Ranking variants of a minibinder against a Paracoccus DUF2218 protein

The starting design is a helical minibinder of 84 residues that lays its fourth helix against a DUF2218 domain-containing protein from Paracoccus, with helices 1 and 3 also making contact.

Target sequence: MISTARYPTPNASKYVQQLAKHFAHKIEVRAEADSAAFEMEAGSVRLRAEDGTFVARVEAEDAKGIINLRYVIDKHLVIFAFRDGFTGLEWRMADD

Starting binder sequence: SLPTEDELARELKRILEENPADEAARRAEELVRRVGVSPRNPDFRQFLKRFVREKKADPGNHGAEVAARFLINIFKALAAEAAR

Folding the sequences together gives this model.
Amino acid sequence: MISTARYPTPNASKYVQQLAKHFAHKIEVRAEADSAAFEMEAGSVRLRAEDGTFVARVEAEDAKGIINLRYVIDKHLVIFAFRDGFTGLEWRMADD
Amino acid sequence: SLPTEDELARELKRILEENPADEAARRAEELVRRVGVSPRNPDFRQFLKRFVREKKADPGNHGAEVAARFLINIFKALAAEAAR
């Protein structure tokens, strides 16, 4: 199962880097200027900053994995993006 | 025809925003059942309880909005799995 979210923000690159740095304390994170990728027990995470948009893609075997990966991202991003009035990403299930 | 992901999300959002905490919880459980999802699902139940707590403490606060967003996202994932 695949899920994606897009969040328009001038801070997109900053949030990618903050998330990458946060998770790098515990797991191996492949990070570049505008992207990060890592694997968790529940599945894979890919983050990008694309033209003023924060983009996330998560992949897991089932809904429980999707819920876990979405929550892990959202609970930290809510903290980082507090000044945006951010309340969580609007996640969509992807076709595939 | 079956409701879309967006239609389900909008219906749940309306329920959570337009009702007092306890009534919102009851109506959210009814909606979950209609799409073949158990209201006793651990993730749904955990975040529904969080939403009720936050909304009772301050109905318009940021915490209630965050909890509602998490709950809507959980509902969408569970509904998509149930439809498979």

Binder helix 4 runs along the target helix bearing Ile67, Arg70 and Tyr71, and along the target loop from Gly85 to Met93. Helix 3 meets the same target helix, while helix 1 reaches the target's Arg92 and Met93. Every structure and binding outcome here is computed, and none comes from an experiment. Each candidate is compared with the baseline, the best design up to that point, and all mutations are in the binder.

What happens when E65K and I74A are made together in helix 4?

Prediction: The modelled interaction gets much stronger, and this candidate becomes the baseline. Binder Lys65 rests on target Thr87 as the glutamate did, and binder Ala74 still touches target Ile67. The binder's Phe47 now reaches target Ile67 too, and its Ala77 meets target Ile66. A smaller residue at 74 may let the helices settle closer, although the two mutations' effects cannot be separated.

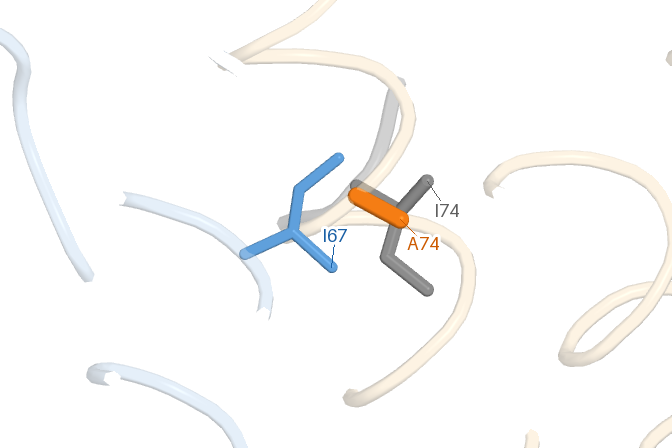
I74A beside target Ile67, with the old side chain in gray, the new one in orange and the target residue in blue. Here and below, any dashes link polar atoms that lie close in one sampled model; the text goes by what most predictions agree on, which may be fewer bonds.

How does D6G, in helix 1, compare?

Prediction: It is expected to hurt, so the baseline stays. Binder Asp6 forms a salt bridge with target Arg92, whereas glycine makes no lasting contact. The cost could come from the missing charge or from glycine's tendency to loosen a helix.

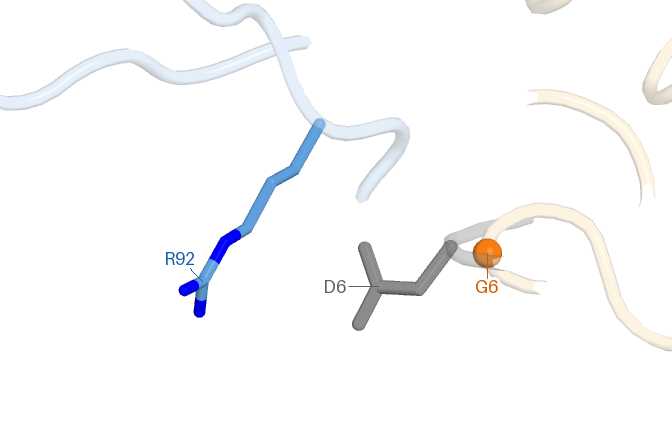
D6G beside target Arg92.

What follows from pairing L78V with A80L in helix 4?

Prediction: The pair underperforms in silico and is dropped. Binder Leu78 lies against target Ile67, but the shorter valine only grazes target Ala63 and Ile67. Leucine at 80 keeps alanine's contact with target Met93, while binder Ala77 loses target Ile66. Looser packing along the target helix is a plausible cause, though either mutation could be responsible.

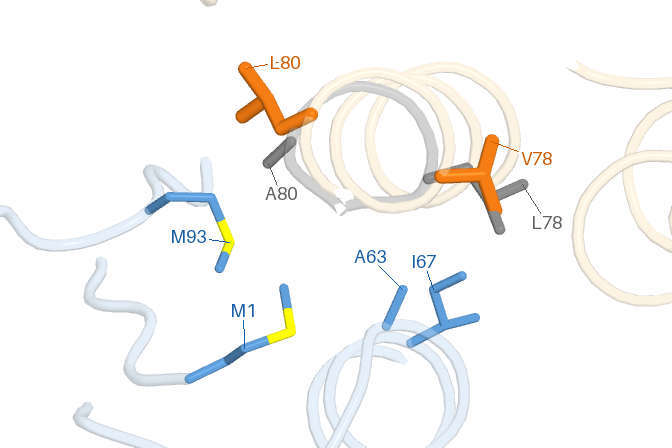
L78V and A80L with target Met1, Ala63, Ile67 and Met93.

What does R84M do at the binder's C-terminus?

Prediction: It is predicted to be harmful and is not kept. Arginine only brushes target Met1, while methionine settles against it. That added packing does not explain the result.

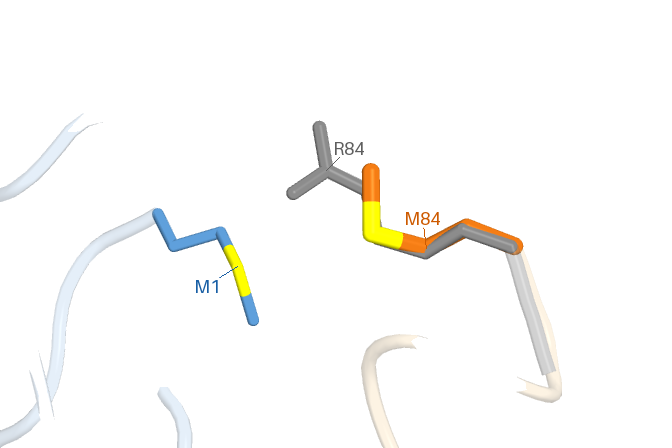
R84M beside target Met1.

How does the design respond to N73I, in the middle of helix 4?

Prediction: The modelled interaction gets far weaker, and the baseline stands. Binder Asn73 hydrogen-bonds to the backbone of target Leu89, lies against target Trp91 and bonds through its own backbone to target Arg70. With isoleucine the binder docks differently, placing this residue against target Tyr71, Asp74, Lys75, Val78 and Thr87. Asparagine's polar amide probably helps align the helix in a way a hydrocarbon side chain cannot.

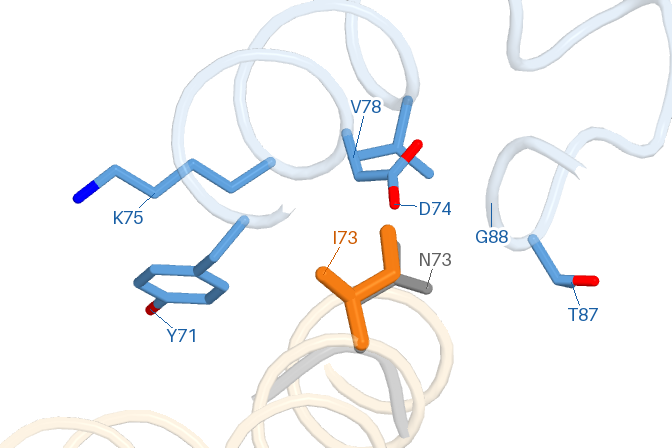
N73I, with the old binder laid onto the new pose, near target Tyr71, Asp74, Lys75, Val78 and Thr87.

What is the effect of F75V in helix 4?

Prediction: It is predicted to be helpful and joins the baseline. Neither side chain has a consistent contact with the target. Elsewhere, binder Glu5 and Asp43 gain salt bridges to target Arg92 and Lys64 respectively, and binder Phe70 reaches target Val78. The benefit seems indirect, perhaps a shift in how the binder's own helices fit together.

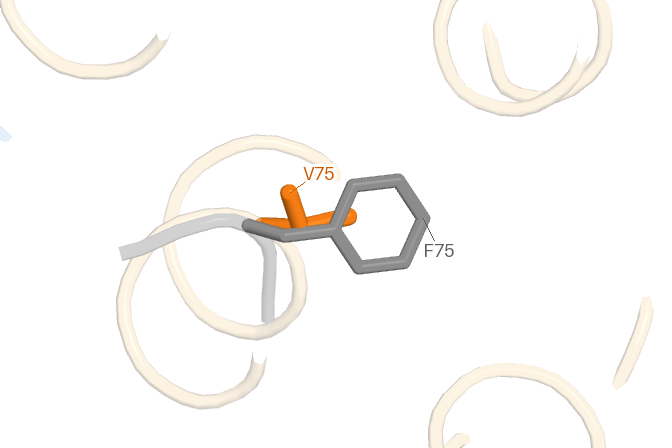
F75V, with no target residue near enough to draw.

How do K76T and A80Y fare together in helix 4?

Prediction: This candidate outperforms the baseline in silico and replaces it. Binder Lys76 hydrogen-bonds to the backbone of target Trp91, whereas threonine bonds to target Arg70. Tyrosine at 80 keeps the contact with target Met93, adds target Met1 and hydrogen-bonds to the backbone of target Ala94. Binder Asn73 also trades a bond to the backbone of target Trp91 for one to target Asp74. This comparison alone cannot assign the credit.

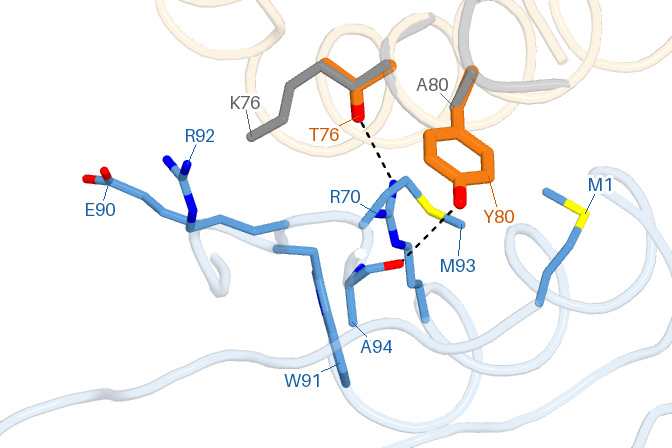
K76T and A80Y with target Met1, Arg70, Trp91, Met93 and Ala94.

What comes of D6E in helix 1 with A83R in helix 4?

Prediction: The pair is predicted to be harmless but brings no gain, so the baseline is unchanged. Glutamate at 6 gives up the salt bridge and only skims target Arg92, while position 83 has no stable target contact either way. That bridge therefore looks dispensable, and glycine's earlier cost may reflect charge or helix stability.

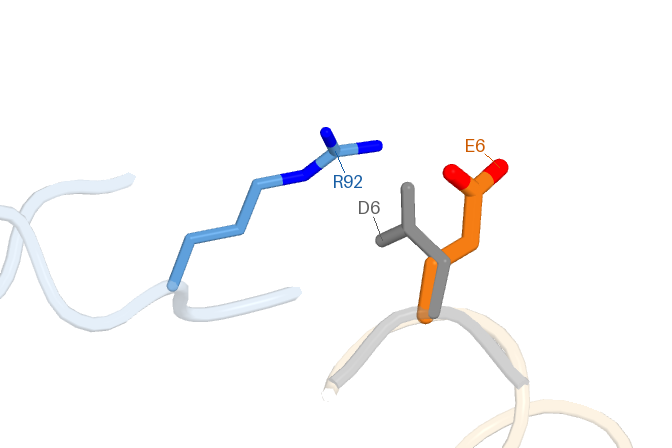
D6E beside target Arg92.

What if D6E is combined with H62F, in helix 4?

Prediction: The modelled interaction stays about the same, and neither mutation is kept. Glutamate again lacks the bridge to target Arg92. Binder His62 makes only glancing contacts, whereas phenylalanine sits against target Phe82 and Thr87. Binder Tyr80 loses its bond to target Ala94. These changes may be minor, or they may cancel.

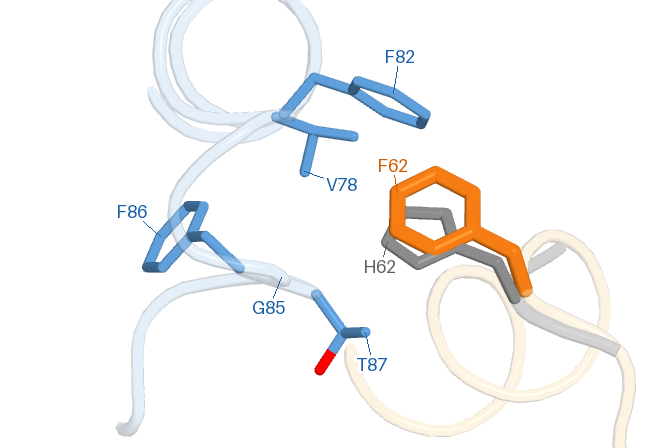
H62F with target Val78, Phe82, Gly85, Phe86 and Thr87.

How do H62S and K65H, early in helix 4, compare with the baseline?

Prediction: They are predicted to be tolerated, with no advantage, and are set aside. Serine at 62 loses histidine's faint contacts around target Phe82, and histidine at 65 rests on target Thr87 as lysine does. This end of the helix appears to accept varied side chains.

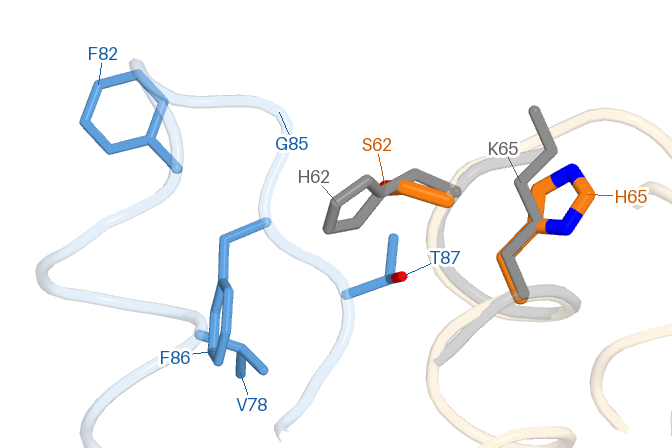
H62S and K65H with target Val78, Phe82 and Thr87.

What happens with E5R in helix 1 and A77W in helix 4?

Prediction: The combination is predicted to be severely damaging and is rejected. Arginine at 5 still touches target Met93 but lacks glutamate's hydrogen bond to its backbone, and it brings positive charge toward target Arg92. Binder Ala77 fits against target Ile66 and Ile67, while tryptophan also spreads over target Met1, Ser3, Ala63, Arg70 and Met93. Binder Asp6 loses its salt bridge, and binder Asp43 leaves target Ile67. Repulsion, excess bulk or both may disturb the fit.

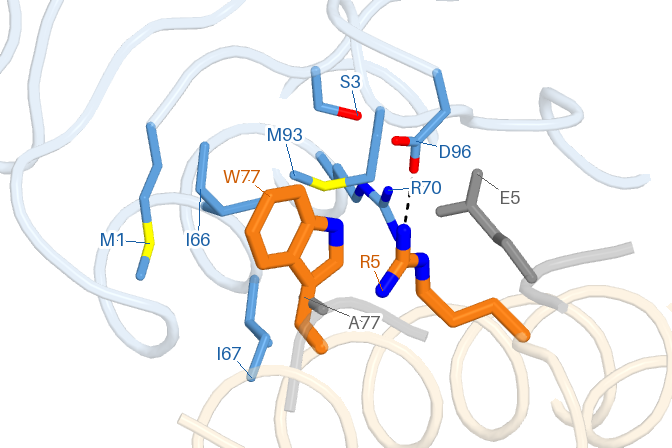
E5R and A77W with target Met1, Ile66, Ile67, Arg70 and Met93.

What do A74E and A77L, a turn apart in helix 4, do together?

Prediction: The modelled interaction gets weaker, so both alanines stay. Glutamate at 74 keeps target Ile67 and adds a salt bridge with target Arg70. Leucine at 77 adds target Ala63 and Met93 to alanine's contacts. However, the binder's Glu5, Phe47 and Phe70 lose their packing against target Met93, Tyr71 and Lys75 respectively. Larger residues here may prop the surfaces apart.

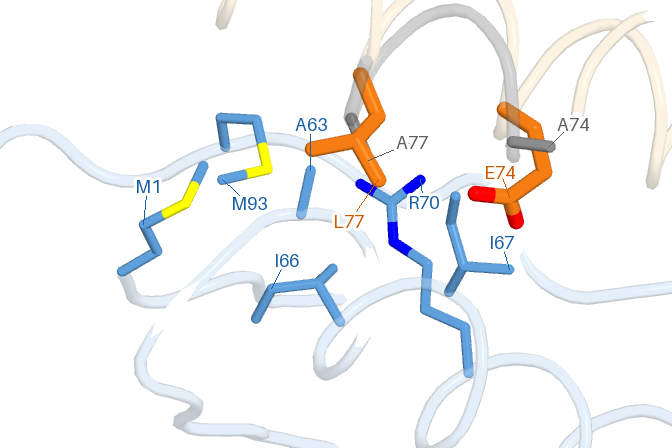
A74E and A77L with target Ala63, Ile66, Ile67, Arg70 and Met93.

How does a candidate with Y80A in helix 4 and N61G in the preceding loop perform?

Prediction: It roughly matches the baseline in silico and is not adopted. Position 61 has no regular target contact before or after. Alanine at 80 keeps target Met93 but loses target Met1 and Ala94, while binder Glu81 picks up target Met1. Tyrosine thus seems to add little, which points to K76T as the likelier source of their joint gain.

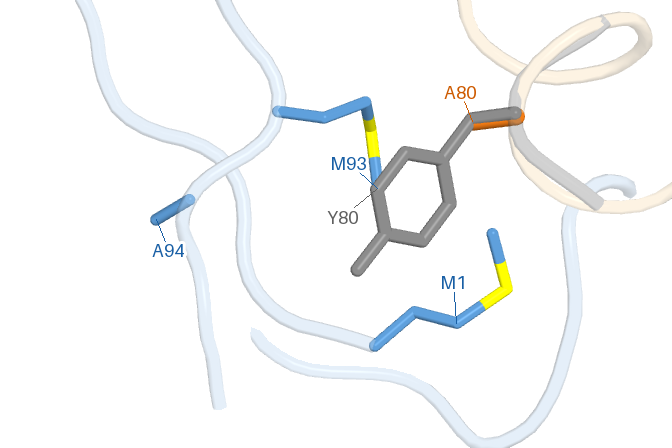
Y80A with target Met1, Met93 and Ala94.

What is the result of A74L with T76E in helix 4?

Prediction: These mutations are expected to hurt badly and are discarded. Leucine at 74 touches target Ile67 as alanine does. Glutamate at 76 replaces threonine's hydrogen bond to target Arg70 with a salt bridge and bonds to the backbone of target Met93, while binder Glu5 loses its hold on target Arg92 and Met93. The new glutamate may displace binder Glu5, and leucine may crowd the interface, but neither is tested alone.

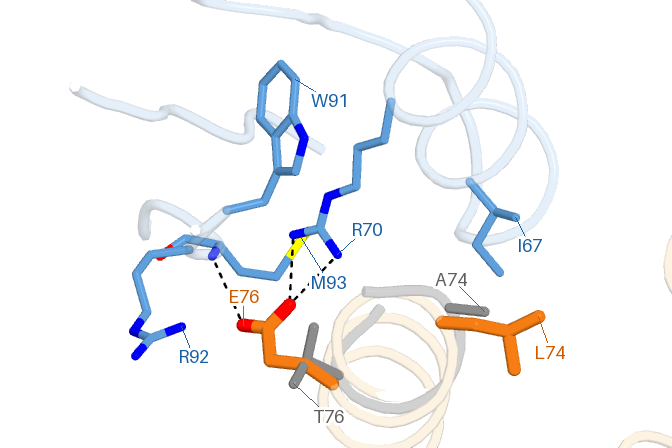
A74L and T76E with target Ile67, Arg70, Arg92 and Met93.

What does E5L do in helix 1?

Prediction: It underperforms in silico by a wide margin, and the baseline holds. Binder Glu5 lies against target Arg92 and Met93 and hydrogen-bonds to the latter's backbone. Leucine keeps none of this, and binder Tyr80 also loses its bond to target Ala94. This single mutation suggests that glutamate fastens helix 1 to the target loop, using a hydrogen-bond acceptor that leucine's side chain lacks.

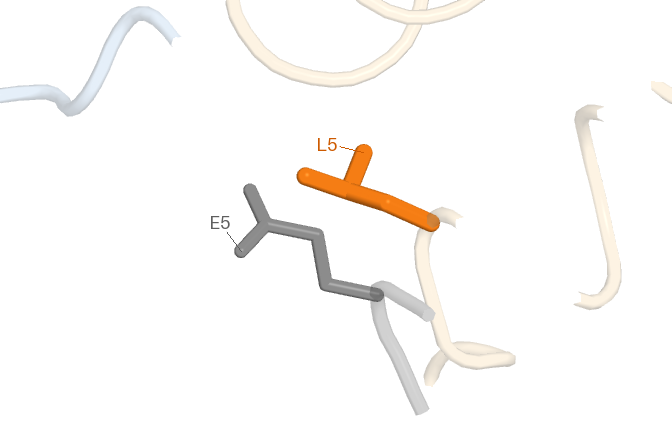
E5L, with the old binder laid onto the new pose and no target residue near enough to draw.

How does D43L, in helix 3, fare?

Prediction: It is expected neither to help nor to hurt, so aspartate stays. Leucine exchanges the salt bridge with target Lys64 for packing against that residue and still touches target Ile67. Contact with lysine's hydrocarbon stem may make up for the lost charge pair.

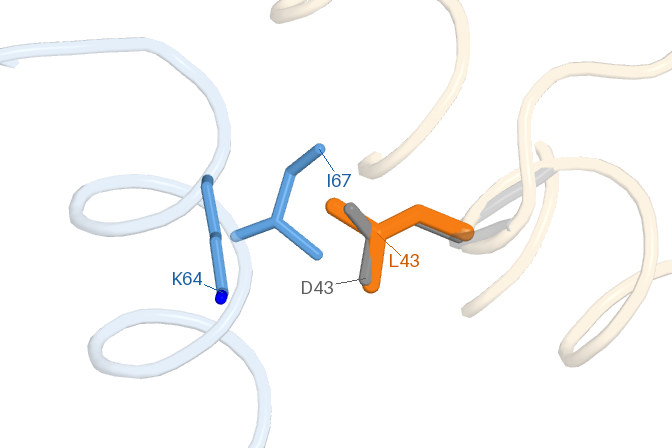
D43L with target Lys64 and Ile67.

What happens when E5F in helix 1 accompanies R84E at the C-terminus?

Prediction: The pair is predicted to be harmful and is left out. Phenylalanine at 5 loses glutamate's contacts with target Arg92 and Met93. In this baseline, binder Arg84 rests on target Met1 and hydrogen-bonds to the backbone of target Glu61, and glutamate at 84 does neither. Single mutations at both positions also underperform, so both may contribute.

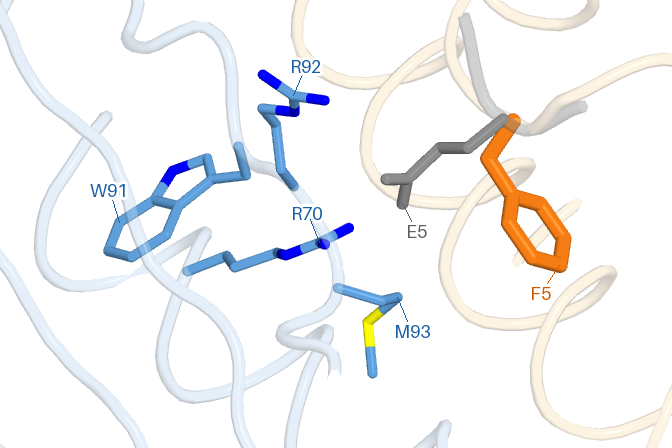
E5F with target Arg70, Trp91, Arg92 and Met93.

What is the effect of R14E in helix 1 with F70Q in helix 4?

Prediction: The modelled interaction is essentially unchanged, and the baseline remains. Neither residue at 14 engages the target. Binder Phe70 lies across target Tyr71, Asp74 and Lys75, and glutamine keeps only the tyrosine. Binder Arg50 gains packing against that same tyrosine, which may compensate.

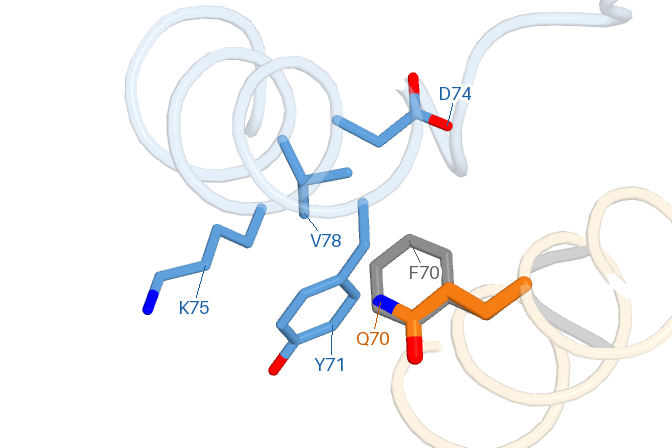
F70Q with target Tyr71, Asp74, Lys75 and Val78.

How does D6E in helix 1 combine with Y80A in helix 4?

Prediction: Together they are predicted to be harmless, without displacing the baseline. The salt bridge from position 6 to target Arg92 fades to a light touch. Alanine at 80 retains only target Met93, and binder Glu81 again meets target Met1. Neither the bridge nor tyrosine's extra contacts appears necessary.

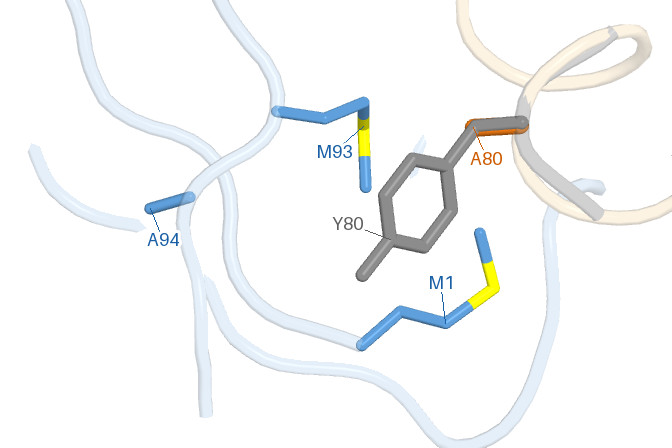
Y80A beside target Met1, Met93 and Ala94.

The best design overall carries E65K, I74A, F75V, K76T and A80Y. It far outperforms the starting design in silico, and its interface is predicted with confidence.

Final binder sequence: SLPTEDELARELKRILEENPADEAARRAEELVRRVGVSPRNPDFRQFLKRFVREKKADPGNHGAKVAARFLINAVTALAYEAAR

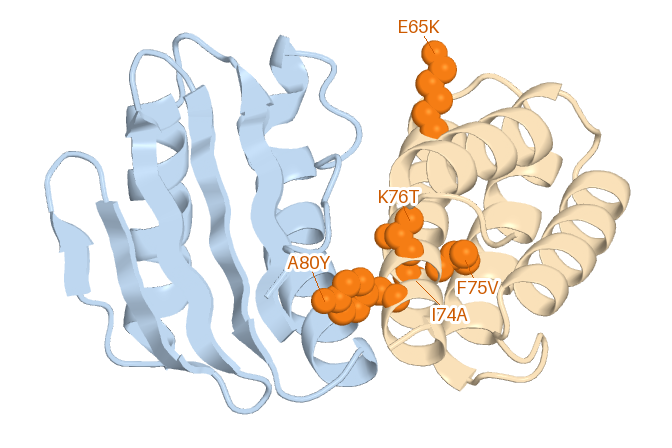
The final complex, with the target in pale blue, the binder in pale orange and side chains that differ from the start as orange spheres.

The predictions favor a binder whose helix 4 lies close to target Ile66, Ile67 and Arg70, with polar side chains holding the backbone of the neighbouring target loop. The clearest preferences are glutamate at binder position 5, bonded to target Met93, and asparagine at 73, bonded to target Leu89 and Asp74. Single mutations also favor valine over phenylalanine at 75 and arginine over methionine at 84. Paired mutations point, less certainly, to small alanines at 74 and 77, a short polar threonine at 76 and leucine at 78.

Binder position 6 accepts either acidic residue, and positions 43, 62, 65, 70 and 80 allow some variation. The predictions argue against hydrophobic replacements at 5 or 73, glycine at 6, and probably bulk at 74 or 77, where larger side chains can add local contacts while the modelled interaction as a whole gets weaker.